Designing a minibinder for Craniofacial development protein 2-like

The target is Craniofacial development protein 2-like, from Eumetazoa, possibly a single domain of it. Its site consists of β-strands and neighbouring loops.

Target sequence: MNTRCTYLIVMGDFNAKVGCRKDNEALVGPFGGERNERRERLAAIAESRRLFVGNSFFKKRHGQRWTWISPNGETKNEIDYILCSHRRILKDVGVVGKAFTTGSDHRLVRAKIAIDAKVEK

Starting 63-residue binder: QPPINFNLLLGKSPEPVAFEVTLGKDGKVKMETLNKDPNSNPVKIAFSEEEFERIEKELEAQL

A model of the two together, with the target as the first chain:
């Protein structure tokens, strides 16, 4: 069988604070910041589409987790995520750039991916 | 067949971007946006640390 490996990815600003795994959620990992009510819609989308919330599977200090900062600099939230159909290919998900920069209201988020064709067959 | 490693980065975007990553039999990686306009895919892919650093600096300069 000549099968291609295909992975679905959704990434960007979801304007939701997913937080840590809640109850027995399989698609949200054990790591996260503060949680809000808007996370329920994100969690439902992840569940219905079988998408792992990548950020939540990698332990980060608070200063390396927030993705957005308020205009007055006092509030810092994690609201940008990388969702992926396959947990195994995600080797790291996190923010890039300096923790003390105040230029942009959002930080860049990076997914580090490794695909091994032998494992995927 | 060695493993394929790469990084995905997204700068500022007004809404989340959905796309598929496909590893073909030839070992090549393709990104195909699920958006209506495939020419407007804001996601950047980097296959080396040098390329990643260059793209990171470019995206940060736009912030």
């Amino acid at each position: 069988m000549n099968t291609r490996c295909t992975y679905l990815i959704v990434m960007g600003d979801f304007n939701a604070k997913v937080g840590c795994r809640k109850d027995n959620e399989a698609l949200v990992g054990p790591f996260g910041g503060e949680r809000n009510e808007r996370r329920e819609r994100l969690a439902a989308i992840a569940e219905s589409r079988r998408l792992f919330v990548g950020n939540s599977f990698f332990k980060k200090r608070h200063g390396q987790r927030w993705t957005w900062i308020s205009p007055n600099g006092e509030t810092k939230n994690e609201i940008d995520y990388i969702l992926c159909s396959h947990r195994r290919i995600l080797k790291d998900v996190g923010v890039v750039g300096k923790a003390f920069t105040t230029g942009s209201d959002h930080r860049l988020v990076r997914a580090k991916i490794a695909i091994d064709a032998k494992v995927e067959k | 067949q060695p493993p394929i490693n790469f990084n995905l980065l997204l700068g500022k975007s007004p809404e989340p971007v959905a796309f598929e990553v496909t590893l073909g039999k030839d070992g090549k990686v393709k990104m195909e946006t699920l958006n209506k306009d495939p020419n407007s895919n804001p996601v950047k892919i980097a296959f080396s640390e040098e390329e990643f650093e260059r793209i990171e600096k470019e995206l940060e300069a736009q912030l």

All structures and binding changes here come from computational prediction, not from measurement. Each variant mutates the parent, the best design so far. Residues belong to the binder unless marked as the target's.

Variant 1. What follows from L to I at position 9, V to I at 17 and K to R at 44? L9 grazes the target, V17 pairs its backbone with target M11, and K44 makes no lasting contact. Prediction: Binding is unchanged, and the parent stays. I17 keeps the pairing, as expected of another β-branched residue.

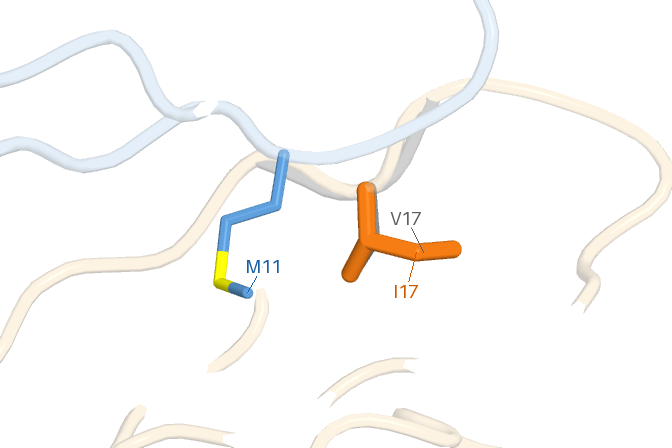
V to I at position 17 beside target M11, with old side chains gray, new ones orange and target residues blue. Each close-up shows one of several predicted models, with close polar atoms joined by dashes; a bond that most other predictions lack is treated as absent in the text.

Variant 2. How do I to V at position 4, N to D at 7 and E to L at 20 fare? I4 pairs with target I115, N7 hydrogen-bonds to target R110, and E20 touches target T6. Prediction: They are tolerated but not kept. D7 forms a salt bridge with target R110 and L20 reaches target L8, without net benefit.

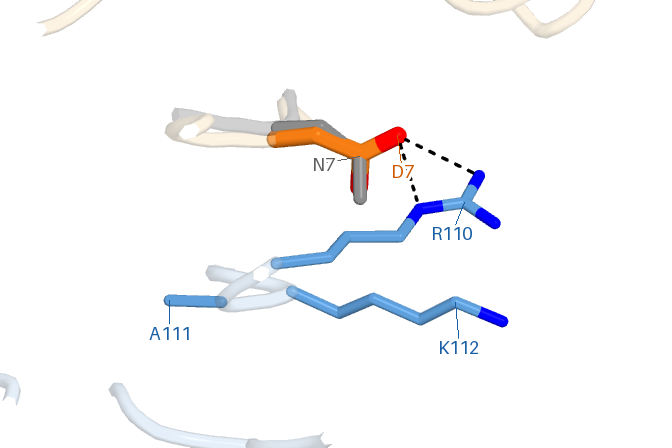
N to D at position 7, with target R110, A111 and K112.

Variant 3. What about F to T at position 6, F to Y at 19 and E to L at 20? F6 lies against target I113 and I115, F19 against target I9 and M11, and E20 against target T6. Prediction: The effect is strongly negative. T6 loses target I115 and Y19 loses target I9. Since L20 was tolerated before, reduced hydrophobic contact is the likelier cause.

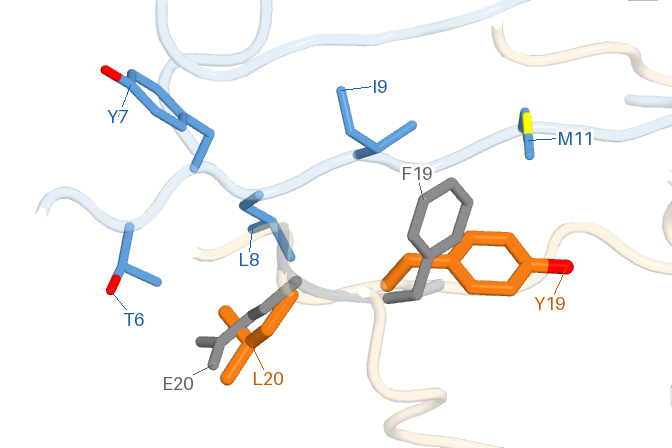
F to Y at position 19 and E to L at 20, with target T6, I9 and M11.

Variant 4. What comes of K to L at position 25, F to L at 52 and E to D at 56? K25 touches target N2, while on the helix F52 covers target V96 and R110 and E56 skims the surface. Prediction: The variant comes out behind. L52 loses its contacts, which may outweigh a new salt bridge between D56 and target R110.

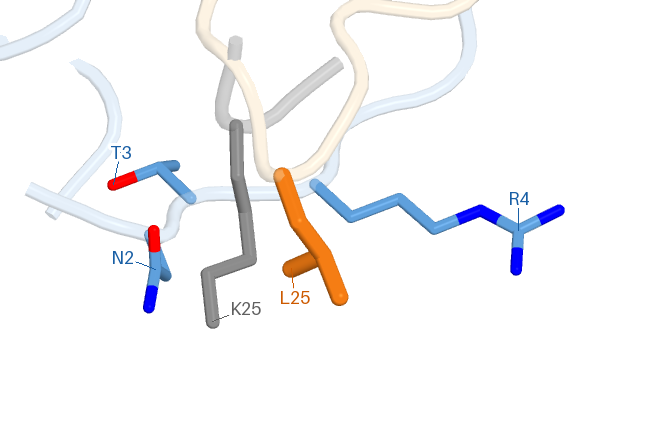
K to L at position 25, with target N2, T3 and R4.

Variant 5. What do L to I at position 8, L to V at 9 and F to A at 19 do? These strand residues respectively touch target I113, graze the surface, and contact target I9 and M11. Prediction: Binding is improved, and this becomes the parent. V9 meets target L108, L10 gains target G12, I82 and V109, and A19 keeps only its backbone pairing. The β-branched residues may settle the first strand, though no mutation is isolated.

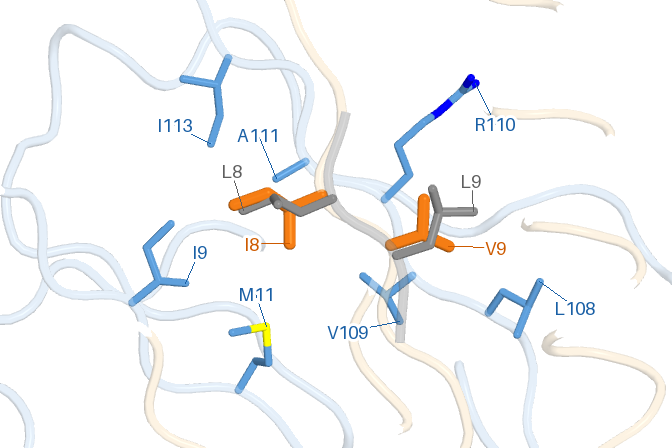
L to I at position 8 and L to V at 9, with target L108, A111 and I113.

Variant 6. How do I to V at position 4, T to S at 22 and G to D at 24 compare? I4 pairs with target I115, T22 touches target T3 and T6, and G24 brushes the target's N-terminus. Prediction: They greatly destabilize the complex. V4 still pairs, but S22 loosens and D24 makes no stable contact, suggesting trouble at the second strand's end.

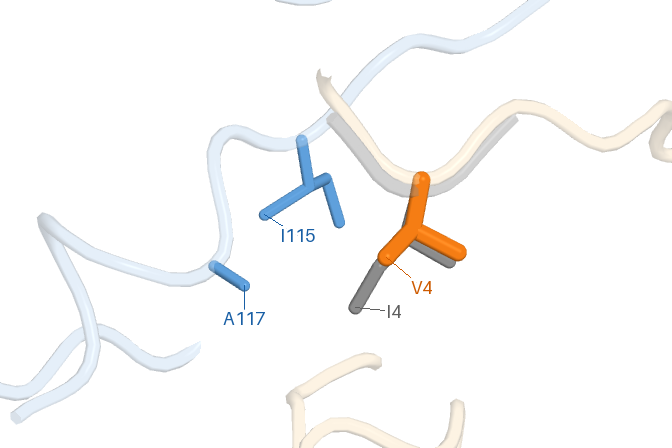
I to V at position 4, with target I115 and A117.

Variant 7. What happens with F to Y at position 6, V to S at 21 and L to E at 23? F6 contacts target I113 and I115, V21 target Y7 and I9, and L23 target R4 and A117. Prediction: The variant falls far behind, with no reliable binding arrangement. Added polarity probably suits this largely hydrophobic surface poorly.

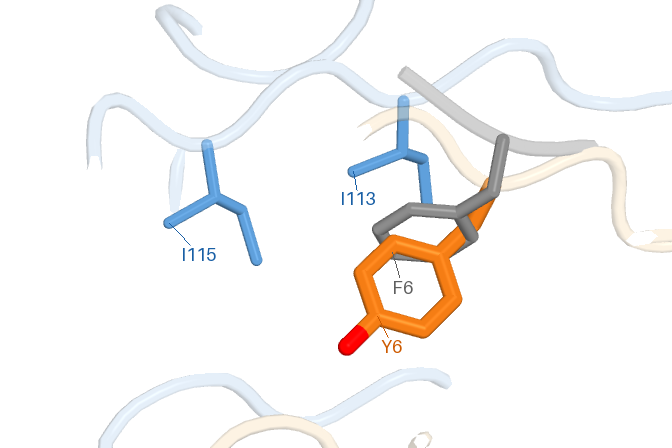
F to Y at position 6, with target I113 and I115.

Variant 8. What results from P to L at position 3, V to A at 9 and L to F at 23? P3 touches target D116, V9 touches target L108, and L23 pairs with target R4 and C5. Prediction: Binding is reduced. F23 reaches target I115 but stops pairing with target R4, and L10 loses its recent gains, perhaps because alanine supports the strand less well.

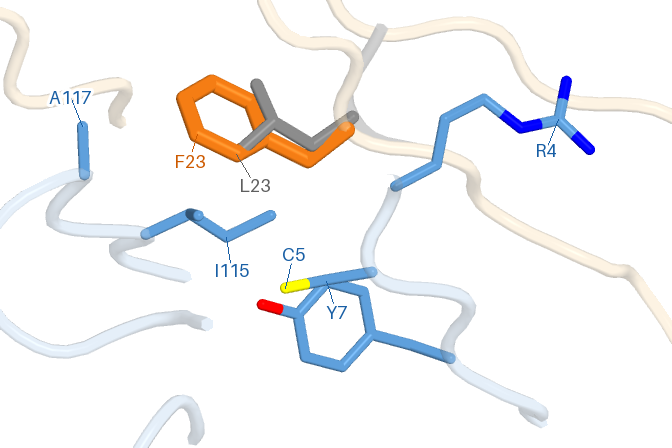
L to F at position 23, with target R4, C5 and I115.

Variant 9. What about A to V at position 18, E to F at 20 and V to S at 21? A18 grazes target I9 and V10, E20 touches target T6, and V21 rests against target Y7 and I9. Prediction: The mutations are severely damaging, leaving the binder's placement uncertain. Serine at 21, shared with variant 7, is a plausible cause.

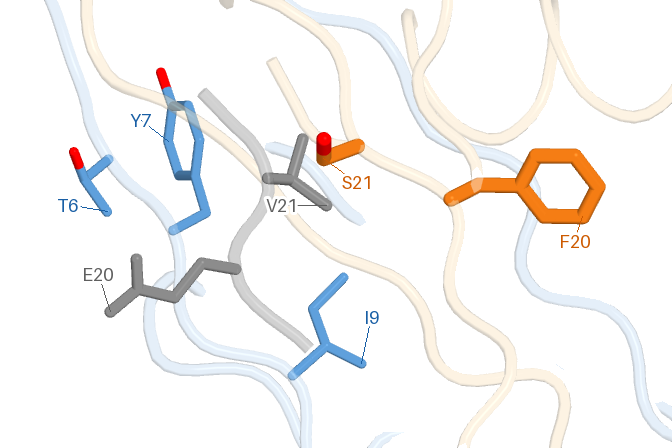
V to S at position 21 and E to F at 20, overlaid on the parent's pose, with target T6, Y7 and I9.

Variant 10. How do S to N at position 13, E to F at 56 and L to F at 59 fare? S13 pairs with target D13, E56 touches target V96 and L108, and L59 also meets target L108. Prediction: Binding is sharply reduced. Both rings make contact, but N13 loses the pairing and K12 its salt bridge to target D105, so the loop may be displaced.

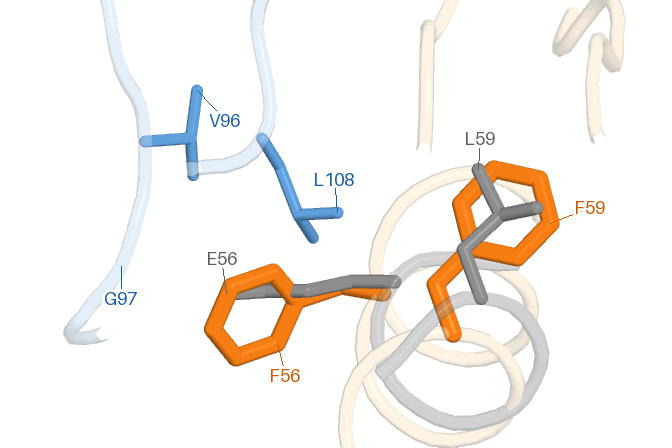
E to F at position 56 and L to F at 59, with target V96, G97 and L108.

Variant 11. What follows from I to R at position 8, K to A at 25 and F to L at 52? I8 contacts target I113, K25 target N2, and F52 target V96 and R110. Prediction: The effect is strongly negative, and no dependable pose emerges. Burying arginine's charge is probably costly, and L52 was already suspect.

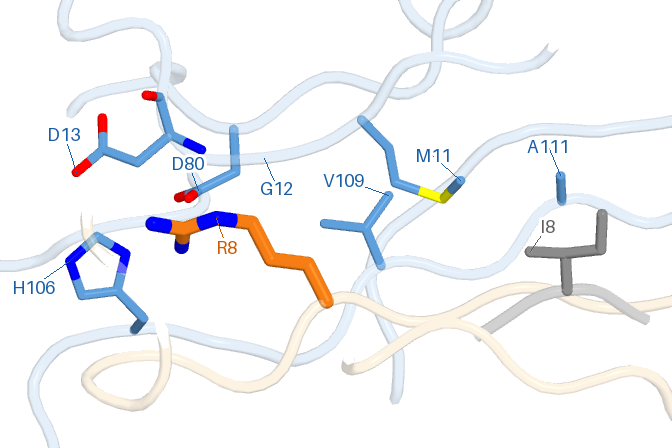
I to R at position 8, overlaid on the parent's pose, with target M11, D13, D80 and A111.

Variant 12. What do A to I at position 18, E to R at 20 and L to Q at 63 do? A18 grazes target I9 and V10, E20 touches target T6, and L63 touches target S104 and L108. Prediction: The variant comes out ahead and becomes the parent. I18 rests against target V10, R20 keeps target T6, and Q63 keeps only target S104. Isoleucine's hydrophobic contact and strand preference may help, but the credit cannot be separated.

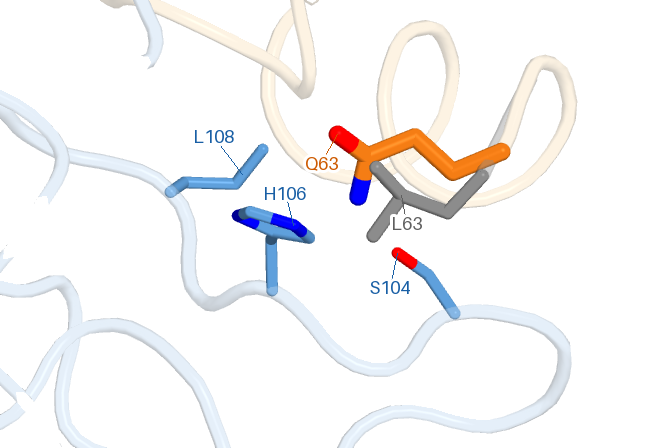
L to Q at position 63, with target S104, H106 and L108.

Variant 13. What comes of A to F at position 19, E to K at 56 and Q to L at 63? A19 pairs with target I9, E56 touches target V96 and L108, and Q63 touches target S104. Prediction: They destabilize the complex. F19 adds contact with target I9, but K56 loses target L108, L10 loosens and K12's salt bridge disappears, losses that apparently matter more.

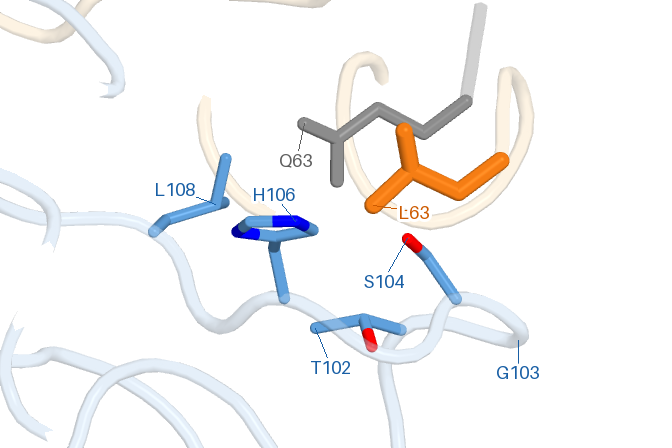
Q to L at position 63, with target T102, S104 and L108.

Variant 14. How do I to M at position 4, K to R at 12 and K to Y at 25 compare? I4 pairs with target I115, K12 forms a salt bridge with target D105, and K25 touches target N2 and R4. Prediction: The variant trails badly. M4 and Y25 keep their backbone bonds, while R12 trades the bridge for a hydrogen bond to target H106, possibly a poor exchange.

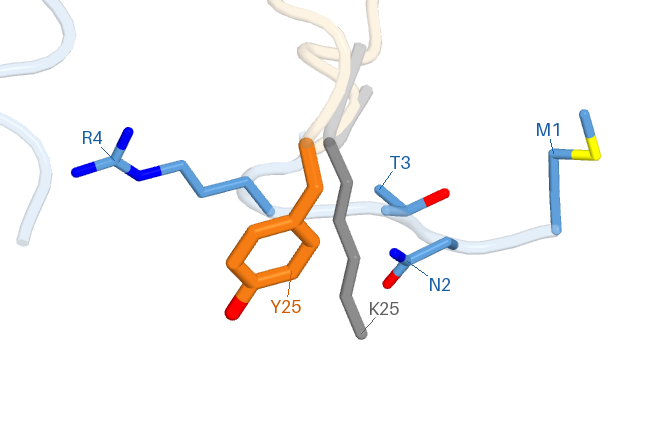
K to Y at position 25, with target N2, T3 and R4.

Variant 15. What happens with F to Y at position 6, E to V at 15 and E to I at 60? F6 covers target I113 and I115, E15 brushes target M11, and E60 touches target L108. Prediction: Binding is greatly reduced. Y6 keeps only its backbone pairing and I60 loses contact. The tyrosine hydroxyl likely fits poorly beside the isoleucines.

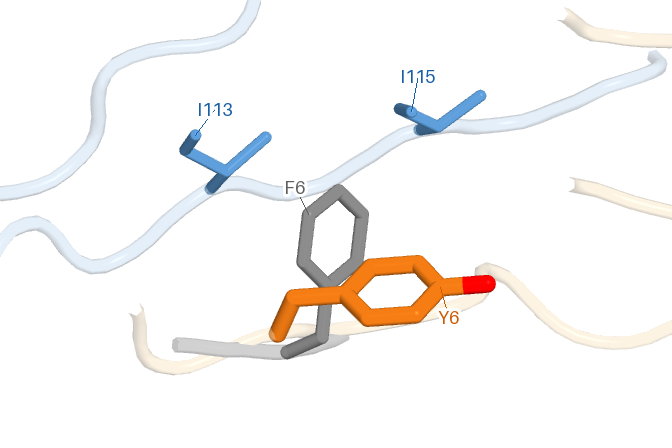
F to Y at position 6, with target I113 and I115.

Variant 16. What about K to S at position 12, V to F at 21 and T to I at 22? K12 bridges to target D105, V21 contacts target Y7 and I9, and T22 target T3 and T6. Prediction: The changes are highly damaging. F21 keeps its contacts, so the lost salt bridge and I22's loss of target T6 are possible causes.

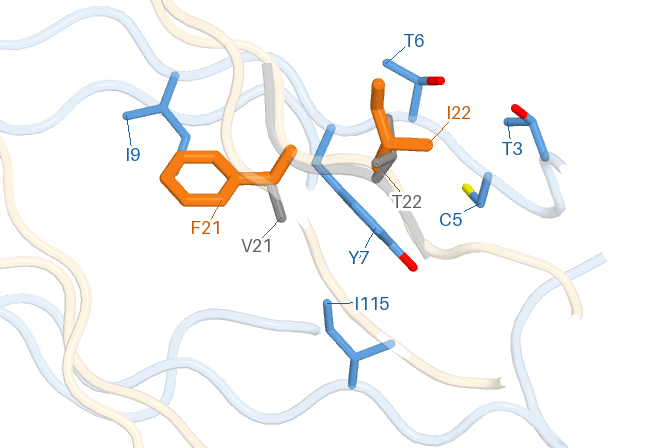
V to F at position 21 and T to I at 22, with target T3, T6, Y7 and I9.

Variant 17. What results from E to R at position 15, A to P at 19 and V to K at 29? E15 and V29 skim target M11 and I115 respectively, and A19 pairs with target I9. Prediction: The variant lands far behind, without a trustworthy pose. Proline lacks a backbone NH and probably breaks the strand pairing.

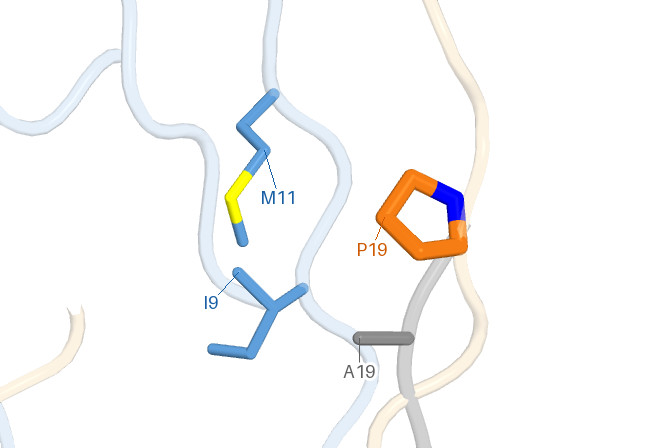
A to P at position 19, with target I9 and M11.

Variant 18. How do S to Y at position 13, V to M at 17 and E to N at 56 fare? S13 pairs with target D13, V17 pairs with target M11, and E56 touches target V96 and L108. Prediction: They strongly destabilize the complex. M17 still pairs, but Y13 detaches and N56 loosens, and either loss may contribute.

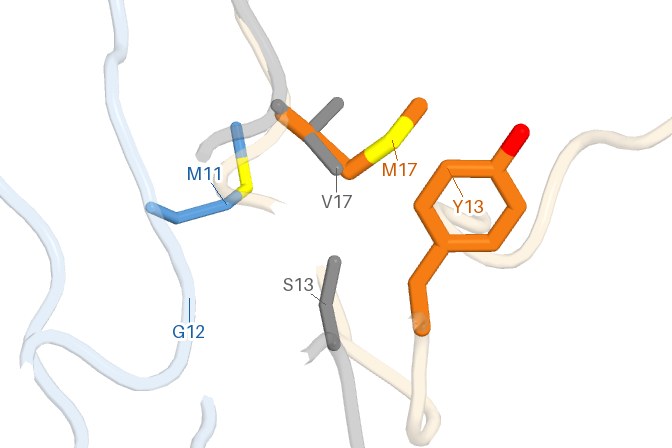
V to M at position 17 and S to Y at 13, with target M11 and G12.

The best design is variant 12, which also carries variant 5's mutations and is predicted to bind far better than the start.

Final sequence: QPPINFNIVLGKSPEPVIARVTLGKDGKVKMETLNKDPNSNPVKIAFSEEEFERIEKELEAQQ

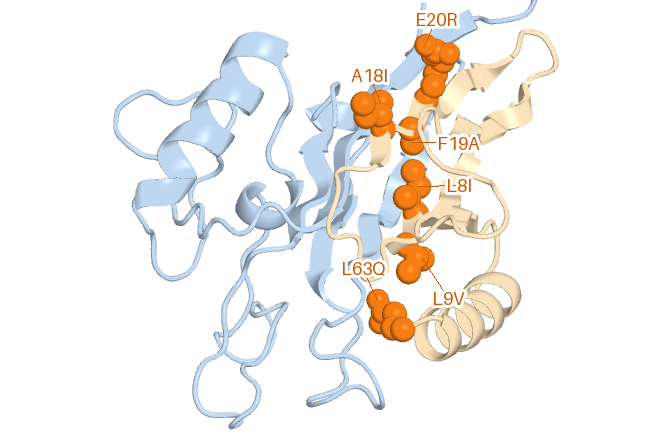
The final complex, with the target pale blue, the binder pale orange and side chains that differ from the start as orange spheres.

The predictions favor a binder that pairs two strands with the target's backbone: positions 4, 6, 8 and 10 along target V109 to I115, and positions 17, 19, 21 and 23 along target R4 to M11. They favor hydrophobic side chains at F6, I8, L10, V21 and L23, β-branched V9 and I18, and a small residue at 19. Around these strands, they favor K12 for target D105, S13 for backbone pairing with target D13, T22 beside target T6, and helix residues F52 and E56 against target V96.

Because mutations come in groups, individual preferences remain inferences. The predictions argue against polar or charged replacements at 6, 8 and 21, proline within a paired strand, leucine at 52, and changes that cost the salt bridge at 12.